The target is the glutathione-dependent dehydroascorbate reductase from the Leptolyngbya group.

Target sequence: MSTLQLYFAKGSTFSQRTRVVLLEKNIDFTPIEIDLSEKPADFFQVSRYGKVPAIKHGDIEIYESAIINEYLEEVFPEPPLLSSDPGEKAIARIWIDYANTRFVPAFNKLLRGKDAQEQEQGRREFLEALLYVEQEGLGKSGGDAYWLGESLSLVDISFYPWFERLPLLAYFRKFELPAETPRLQQWWDRLRERPSIQAVANPTDFYIQRFTKILGEPITASVIQR

Starting nanobody, numbered sequentially along the chain: EVQLVESGGGTVQPGGSLRLSCEVSGTIFSKHSAGWDRQAPGKQRELVATINIDGKTNYADSVKGRFAISRDKDKNTVYLEMNNLKPEDTAVYYCDVVRDALMDNDIYESWGQGTQVTVSS

Computed backbone of the complex, before any changes:
Amino acid sequence: MSTLQLYFAKGSTFSQRTRVVLLEKNIDFTPIEIDLSEKPADFFQVSRYGKVPAIKHGDIEIYESAIINEYLEEVFPEPPLLSSDPGEKAIARIWIDYANTRFVPAFNKLLRGKDAQEQEQGRREFLEALLYVEQEGLGKSGGDAYWLGESLSLVDISFYPWFERLPLLAYFRKFELPAETPRLQQWWDRLRERPSIQAVANPTDFYIQRFTKILGEPITASVIQR
Amino acid sequence: EVQLVESGGGTVQPGGSLRLSCEVSGTIFSKHSAGWDRQAPGKQRELVATINIDGKTNYADSVKGRFAISRDKDKNTVYLEMNNLKPEDTAVYYCDVVRDALMDNDIYESWGQGTQVTVSS
Repeated sequence: MSTLQLYFAKGSTFSQRTRVVLLEKNIDFTPIEIDLSEKPADFFQVSRYGKVPAIKHGDIEIYESAIINEYLEEVFPEPPLLSSDPGEKAIARIWIDYANTRFVPAFNKLLRGKDAQEQEQGRREFLEALLYVEQEGLGKSGGDAYWLGESLSLVDISFYPWFERLPLLAYFRKFELPAETPRLQQWWDRLRERPSIQAVANPTDFYIQRFTKILGEPITASVIQR
Repeated sequence: EVQLVESGGGTVQPGGSLRLSCEVSGTIFSKHSAGWDRQAPGKQRELVATINIDGKTNYADSVKGRFAISRDKDKNTVYLEMNNLKPEDTAVYYCDVVRDALMDNDIYESWGQGTQVTVSS
């Protein structure tokens, strides 16, 4: 039996992508939680830049969540998280690229912007990204439950971690999903009910407490959840 | 390995003062925000004071004006000066450091073992 080791951190958005793939495919694996402030010596052999997630599968060492997840799809094809059709696969990869290069940076600029000007630019960019995803992504699915159809795909998995973190934007930036994105709201409401996503979720207070310290925001909630 | 060691706790009478210290090792301290939490018997753990990487401080309403958080980057130490102490300040006080791993979209947090503060009436 080949052993698969997953190097991850509980607060890592990108780790959550791979953790969900592993659970959805019922893959047997050894979780290795990484202290990102004091990384084990052998971790850099698996992950060149010292980032999570990373996997070791036999002699194969892979990093970058999107690459890991396609590897897992190929090696453990059931249940499928990508279509077998090359055109549909390409479209899924375009959305995953959009998540990585457009959606995620806009979210981070709004949340982590160093001043009000950067935060306001992030607000505009993130609103544009949400409307684009609503209209051009979910709006073209024909009312199906998931991004690409009736079944969960790597596209859903690649976007969801930032929806779990939307309460940070509500709490610190007074930003909520706009009324113009009802498909996104319905999509997230359905997705958050999946056992795999619940199994790797952190409580909202986990994120709020940590970002209160990071962002230097006023202390308004006293309870710390672990 | 990141280690946080709290000291300076003890027993004082109401109105007294204490200074808590938290020595941080095993990491690049200047890249961390820091804080003090407390947990009284039978109560939930609560944030008391924070200081971010830029030196901006924040306090819970219950301690504003009485407590002061500071840091010494040369000594890798976080301090909590507690003045005009009240019986309700009785708790175990925990130091923590938090680092935002911006490029990984990840958060790292480490906690100390805690130091007891008792304000006896």

All structures and outcomes here are computed rather than measured, so real binding may differ.

## Variant 1: N52R

Asn52 in the binder's CDR2 rests against target Gly216. The N52R variant's predicted binding is far weaker than that of the starting design, which stays the reference. Arginine hydrogen-bonds to the backbone of target Leu215, but packing against target Lys213 and Ile219 loosens. The longer side chain probably unsettles its neighbors.

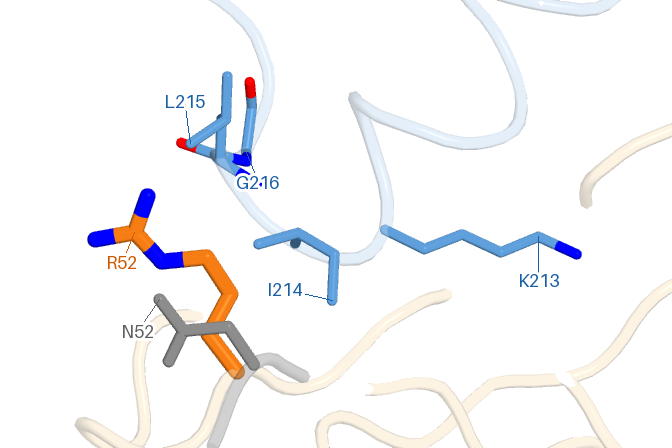
N52R beside target Leu215 and Gly216, with the old side chain gray, the new one orange and target residues blue. Each close-up shows one of several predicted models, with close polar atoms joined by dashes; the description keeps to bonds found in a majority of the models.

## Variant 2: S33A/M103Y/D104K

Ser33 in CDR1 hydrogen-bonds to the backbone of target Lys213. In CDR3, Met103 grazes target Lys51 and Asp104 lies against it. For S33A/M103Y/D104K, modelled binding strength holds about steady, and the reference is unchanged. Ala33 still touches Lys213, Tyr103 finds no lasting partner, and Lys104 meets target Phe14. Individual gains and losses could be cancelling.

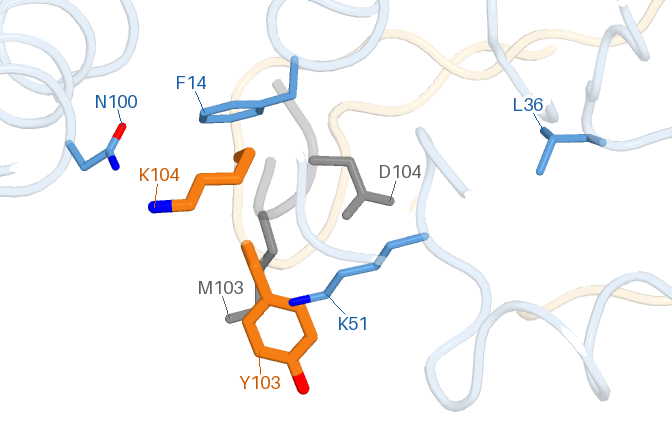
D104K and M103Y, with target Phe14, Leu36 and Lys51.

## Variant 3: D104S

This mutation removes the CDR3 charge beside target Lys51. Taken alone, D104S is predicted to bind about as tightly as the reference, and is not kept. Serine only brushes target Phe14, suggesting that the aspartate contributes little in this setting.

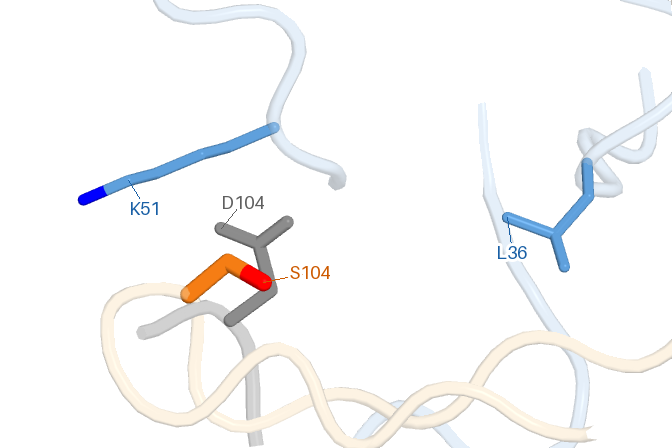
D104S, with target Leu36 and Lys51.

## Variant 4: R99E/D104K/N105M

In CDR3, Arg99 has no stable partner on the target, Asp104 touches target Lys51, and Asn105 touches target Thr13 and Phe14 while hydrogen-bonding to Arg112. The prediction for R99E/D104K/N105M is that binding is up, making this the reference.

Lys104 forms a backbone hydrogen bond with target Arg112, Met105 settles against target Asn108, and Glu99 skims target Leu36 and Ile214. Binder Val2 also pairs with the Leu36 backbone. The loop seems to seat differently, though no single mutation can take the credit.

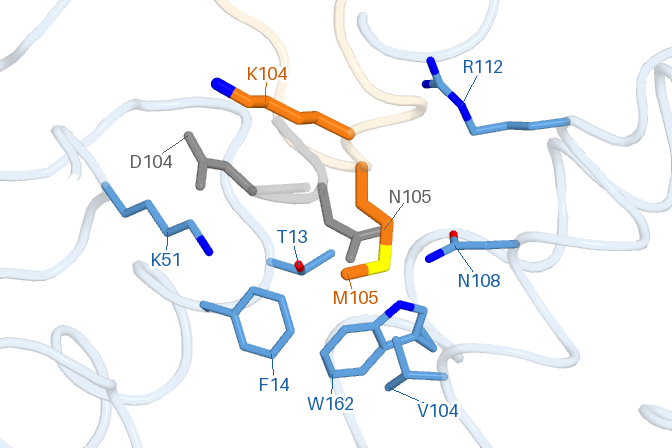
N105M and D104K, with target Phe14, Lys51, Asn108 and Arg112.

## Variant 5: M105R

Met105 in CDR3 lies against target Asn108. The M105R variant's computed binding is weaker than that of the reference. Arginine touches target Phe14 and makes a backbone hydrogen bond to target Arg112, but brings positive charge close to target Lys51. Repulsion is a likely cost.

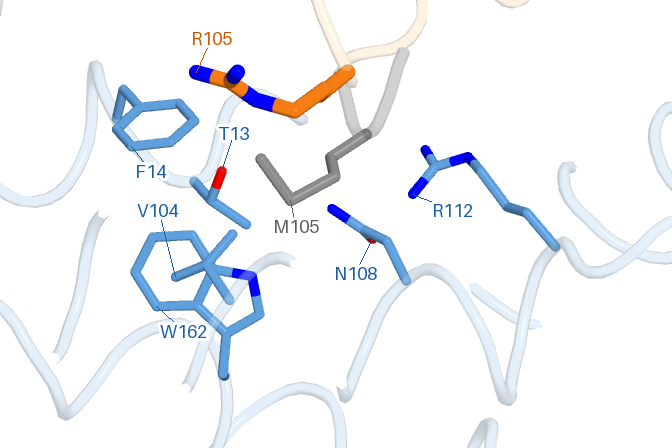
M105R, with target Phe14, Asn108 and Arg112.

## Variant 6: V97Y/Y108W/S110Q

All three CDR3 residues meet target Leu36, Val97 only faintly. Tyr108 also touches target Ala9 and Ile34, and Ser110 hydrogen-bonds to target Ser37. For V97Y/Y108W/S110Q, predicted binding strength shrinks. Those contacts survive and Trp108 adds target Asp35 and Lys39, so the contacts do not explain the decline.

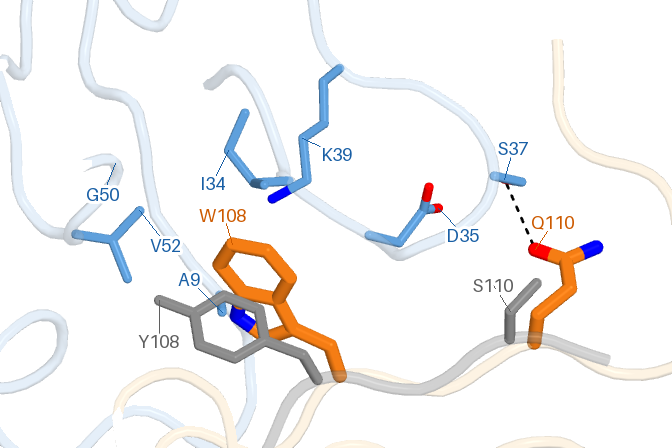
Y108W and S110Q, with target Ala9, Ile34, Asp35, Ser37 and Lys39.

## Variant 7: E109F

Glu109 in CDR3 forms a salt bridge with target Arg210 and pairs backbones with target Leu36. On its own, E109F is expected to bind less tightly than the reference. Phenylalanine keeps the backbone bond and lies against target Phe206 and Arg210, which apparently does not repay the lost salt bridge.

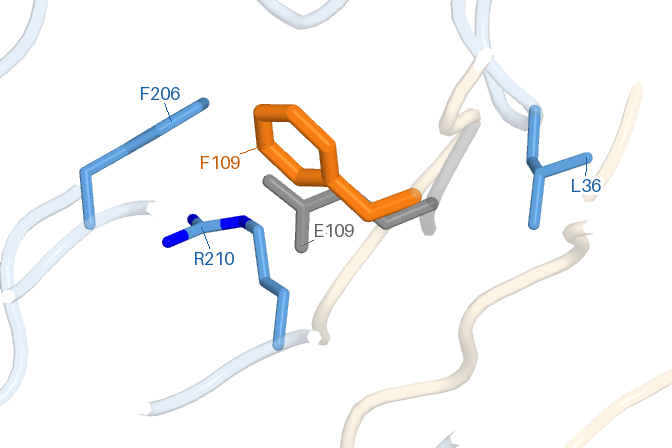
E109F, with target Leu36, Phe206 and Arg210.

## Variant 8: D106K

Asp106 in CDR3 hydrogen-bonds to target Ser12. With D106K, predicted binding is sharply down. Lysine contacts target Phe14 and Val52 instead, and binder Met105 leaves target Asn108. A long, positive side chain may displace this stretch of the loop.

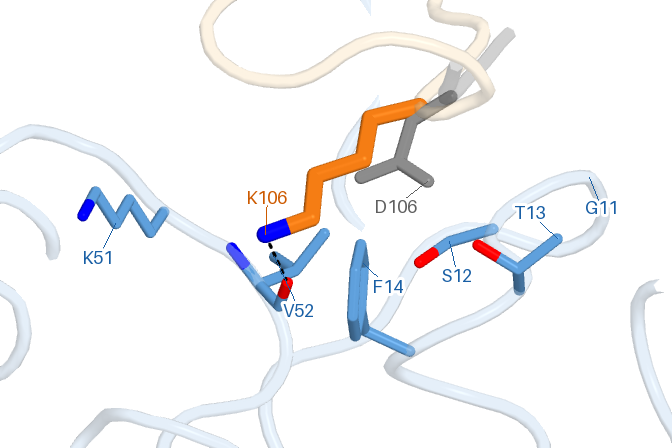
D106K, with target Ser12, Phe14 and Val52.

## Variant 9: M103Y

Met103 in CDR3 now makes only glancing contact with target Arg112. The M103Y variant's modelled binding is stronger than that of the reference, which it replaces. Tyrosine lies against target Gly113, hydrogen-bonds to target Glu118 and makes a backbone hydrogen bond to target Asn108. Its ring and hydroxyl plausibly anchor a loose position. It had no such partners in variant 2, so the benefit probably depends on the surrounding loop.

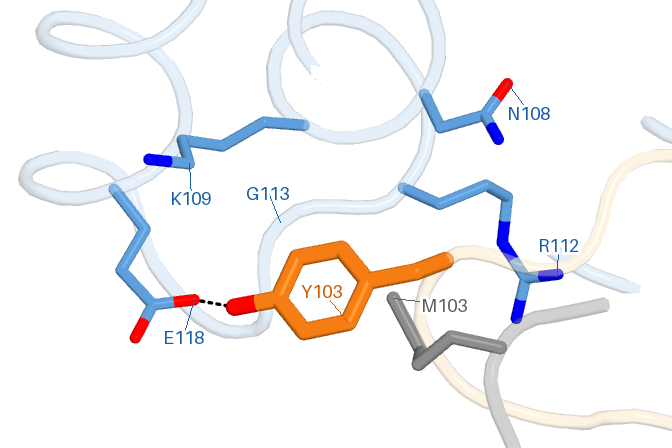
M103Y, with target Asn108, Arg112, Gly113 and Glu118.

## Variant 10: S33A/G35Y/E109L

In CDR1, Ser33 touches target Lys213 and Gly35 just reaches it, while Glu109 in CDR3 pairs with target Arg210. For S33A/G35Y/E109L, computed binding strength falls steeply. The variant cannot be placed reliably on the target, so its contacts are unknown. Losing the salt bridge or crowding Lys213 with tyrosine could be responsible.

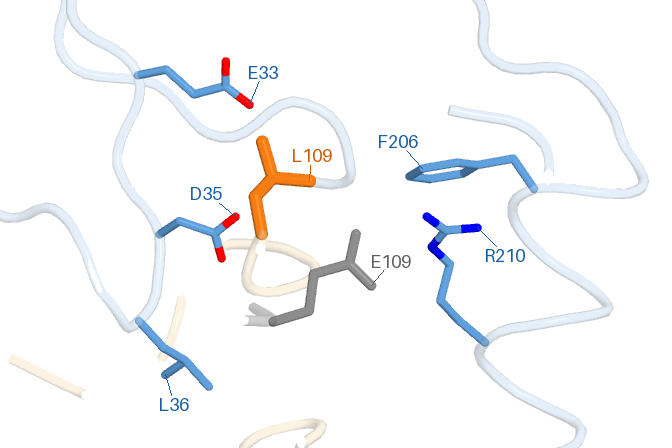
E109L laid onto the reference pose, with target Leu36, Phe206 and Arg210.

## Variant 11: V97E

Val97 in CDR3 has only marginal contact with target Leu36. Taken alone, V97E is predicted to bind less tightly than the reference. Glutamate is equally marginal, but binder Asp106 loses its hydrogen bond to the backbone of target Thr13, and binder Ile107 leaves target Phe206 and Tyr207. Valine may help indirectly by supporting the loop's shape.

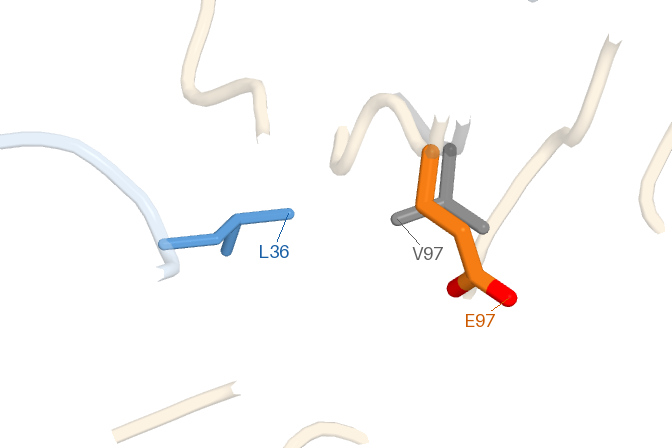
V97E, with target Leu36.

## Variant 12: N52L/N58F/Y103R

In CDR2, Asn52 touches target Gly216 and Asn58 hydrogen-bonds to the target backbone at Gly216 and Glu217. Tyr103 in CDR3 bonds to target Glu118. The prediction for N52L/N58F/Y103R is that binding is far down.

The binder shifts, with Leu52 against target Lys213, Ile214 and Gly216, Phe58 against target Thr212 and Glu217, and Arg103 without a lasting partner. The lost hydrogen bonds probably matter, but the three effects cannot be separated.

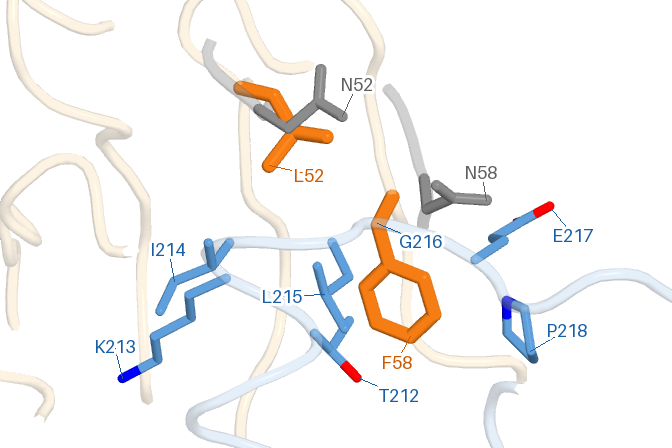
N52L and N58F, with the target stretch from Thr212 to Pro218.

## Variant 13: K104D

Lys104 in CDR3 makes a backbone hydrogen bond to target Arg112, and this mutation restores the starting residue. The K104D variant's predicted binding is weaker than that of the reference. Aspartate gains a salt bridge with target Lys51 and contacts target Thr13 and Phe14, but both it and binder Ala101 lack the earlier backbone bonds to Arg112. In this setting, the new charge pair may draw the loop away from more useful contacts.

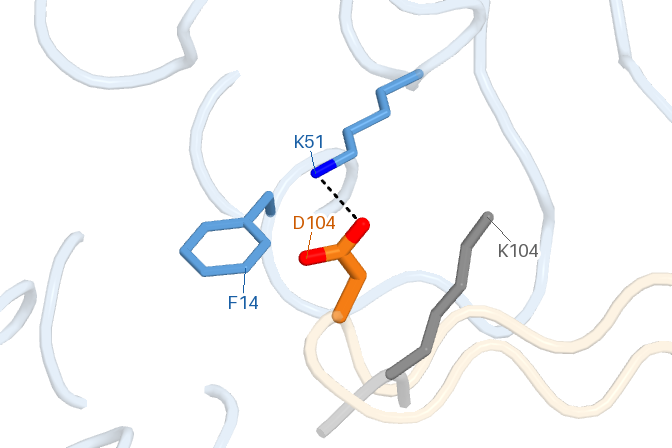
K104D with target Phe14 and Lys51, the reference laid onto the new pose.

## Variant 14: S33A

Ser33 in CDR1 touches target Lys213, but has not hydrogen-bonded to it since M103Y was adopted. For S33A, modelled binding strength grows, and the variant becomes the reference. Alanine contacts both Lys213 and target Ile214, while a backbone bond to target Arg112 passes from binder Lys104 to Tyr103. A methyl group likely fits here better once the hydroxyl has no target partner, consistent with the lack of gain in variant 2, whose reference still had that bond.

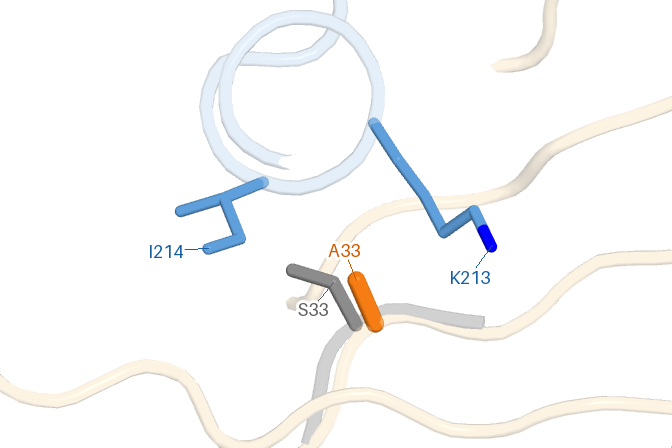
S33A, with target Lys213 and Ile214.

## Variant 15: I107L

Ile107 in CDR3 nestles among target Phe206, Tyr207, Arg210 and Phe211, and pairs backbones with target Gly11. By itself, I107L is expected to bind far less tightly than the reference. Leucine loses Phe206, Tyr207 and the backbone bond, and binder Leu102 and Tyr103 also shed contacts. The site appears to select for isoleucine's branching as well as its hydrophobicity.

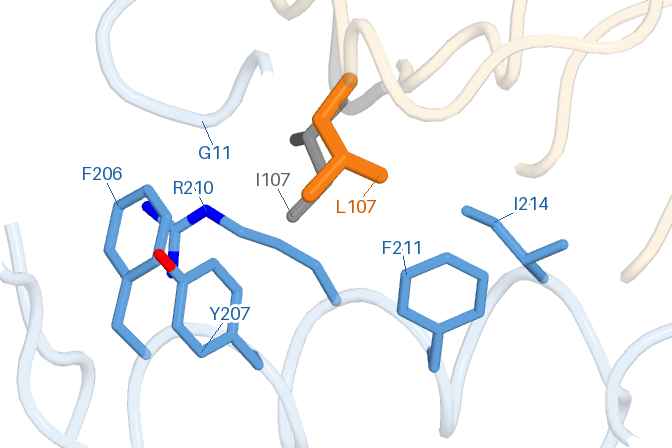
I107L, with target Gly11, Phe206, Tyr207, Arg210 and Phe211.

## Variant 16: D100L

Asp100 in CDR3 forms a salt bridge with target Arg112 and touches target Ile214. With D100L, computed binding is down by a wide margin. Leucine lies against target Arg112, Phe211 and Ile214, but the salt bridge goes, as does binder Tyr103's backbone bond to Arg112. Aspartate may hold that arginine in place for the rest of the loop.

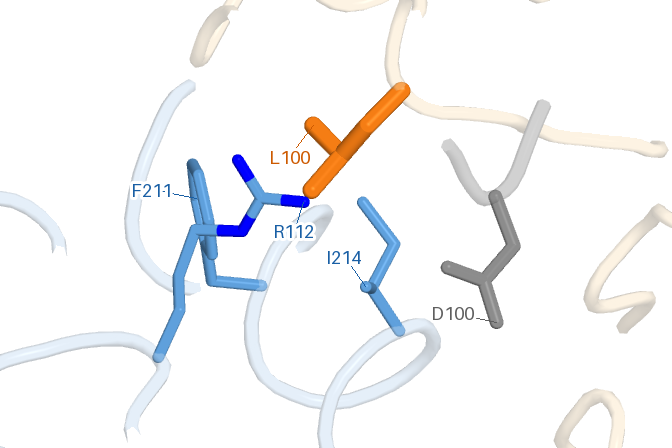
D100L with target Arg112, Phe211 and Ile214, the reference laid onto the new pose.

## Variant 17: A34S

Ala34 in CDR1 scarcely reaches target Lys213. The A34S variant's predicted binding is on par with that of the reference, and the mutation is not kept. Serine is just as peripheral, which may explain the indifference, although binder Val2 gains a backbone hydrogen bond to target Ser37.

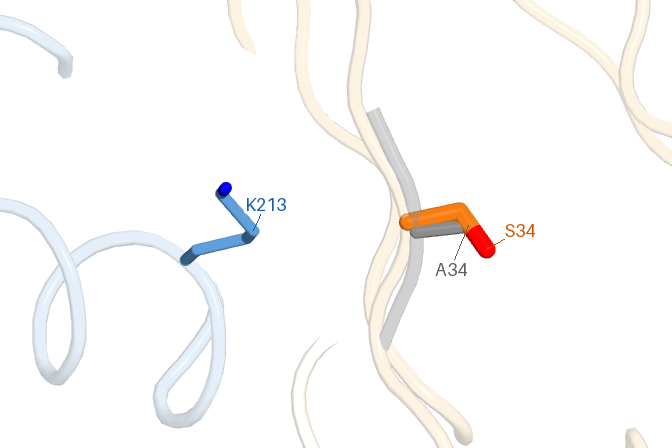
A34S, with target Lys213.

## What the predictions favor

The best design is variant 14, which carries S33A/R99E/M103Y/D104K/N105M. It has a confidently modelled interface and is predicted to bind far more strongly than the starting nanobody.

Final sequence: EVQLVESGGGTVQPGGSLRLSCEVSGTIFSKHAAGWDRQAPGKQRELVATINIDGKTNYADSVKGRFAISRDKDKNTVYLEMNNLKPEDTAVYYCDVVEDALYKMDIYESWGQGTQVTVSS

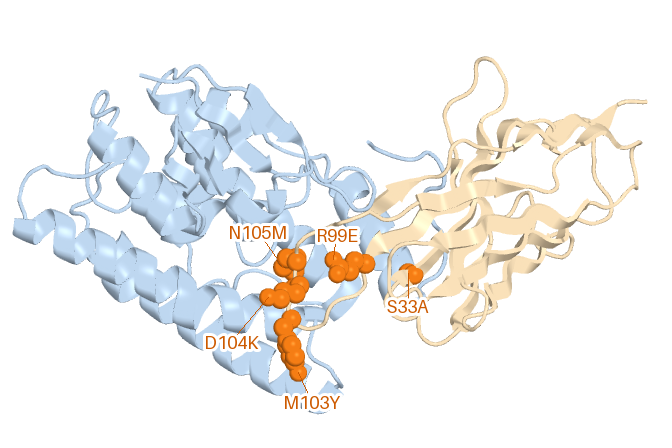
The final complex, with the target pale blue, the binder pale orange and side chains that differ from the start as orange spheres.

CDR3 carries much of the interface. The predictions favor binder Ile107 in the target's aromatic patch, acidic Asp100 and Glu109 opposite target Arg112 and Arg210, and short, polar Asp106 beside target Ser12. They also favor binder Tyr103 reaching target Glu118, lysine over aspartate at 104, and uncharged Met105, which ends up against target Phe107, Leu111, Arg165 and Phe211.

Outside CDR3, they favor a small Ala33 against target Lys213 and Ile214, and keeping binder Asn52 and Asn58 along the target backbone near Gly216. The gains at positions 33, 103 and 104 appear only with R99E/N105M present, so these residues are best carried as a set.

The predictions argue against positive charge at binder positions 52, 105 and 106, glutamate at 97, hydrophobic replacements for the salt-bridging acids, and even leucine at 107. Extra contacts from a bulkier side chain are no guarantee of stronger predicted binding.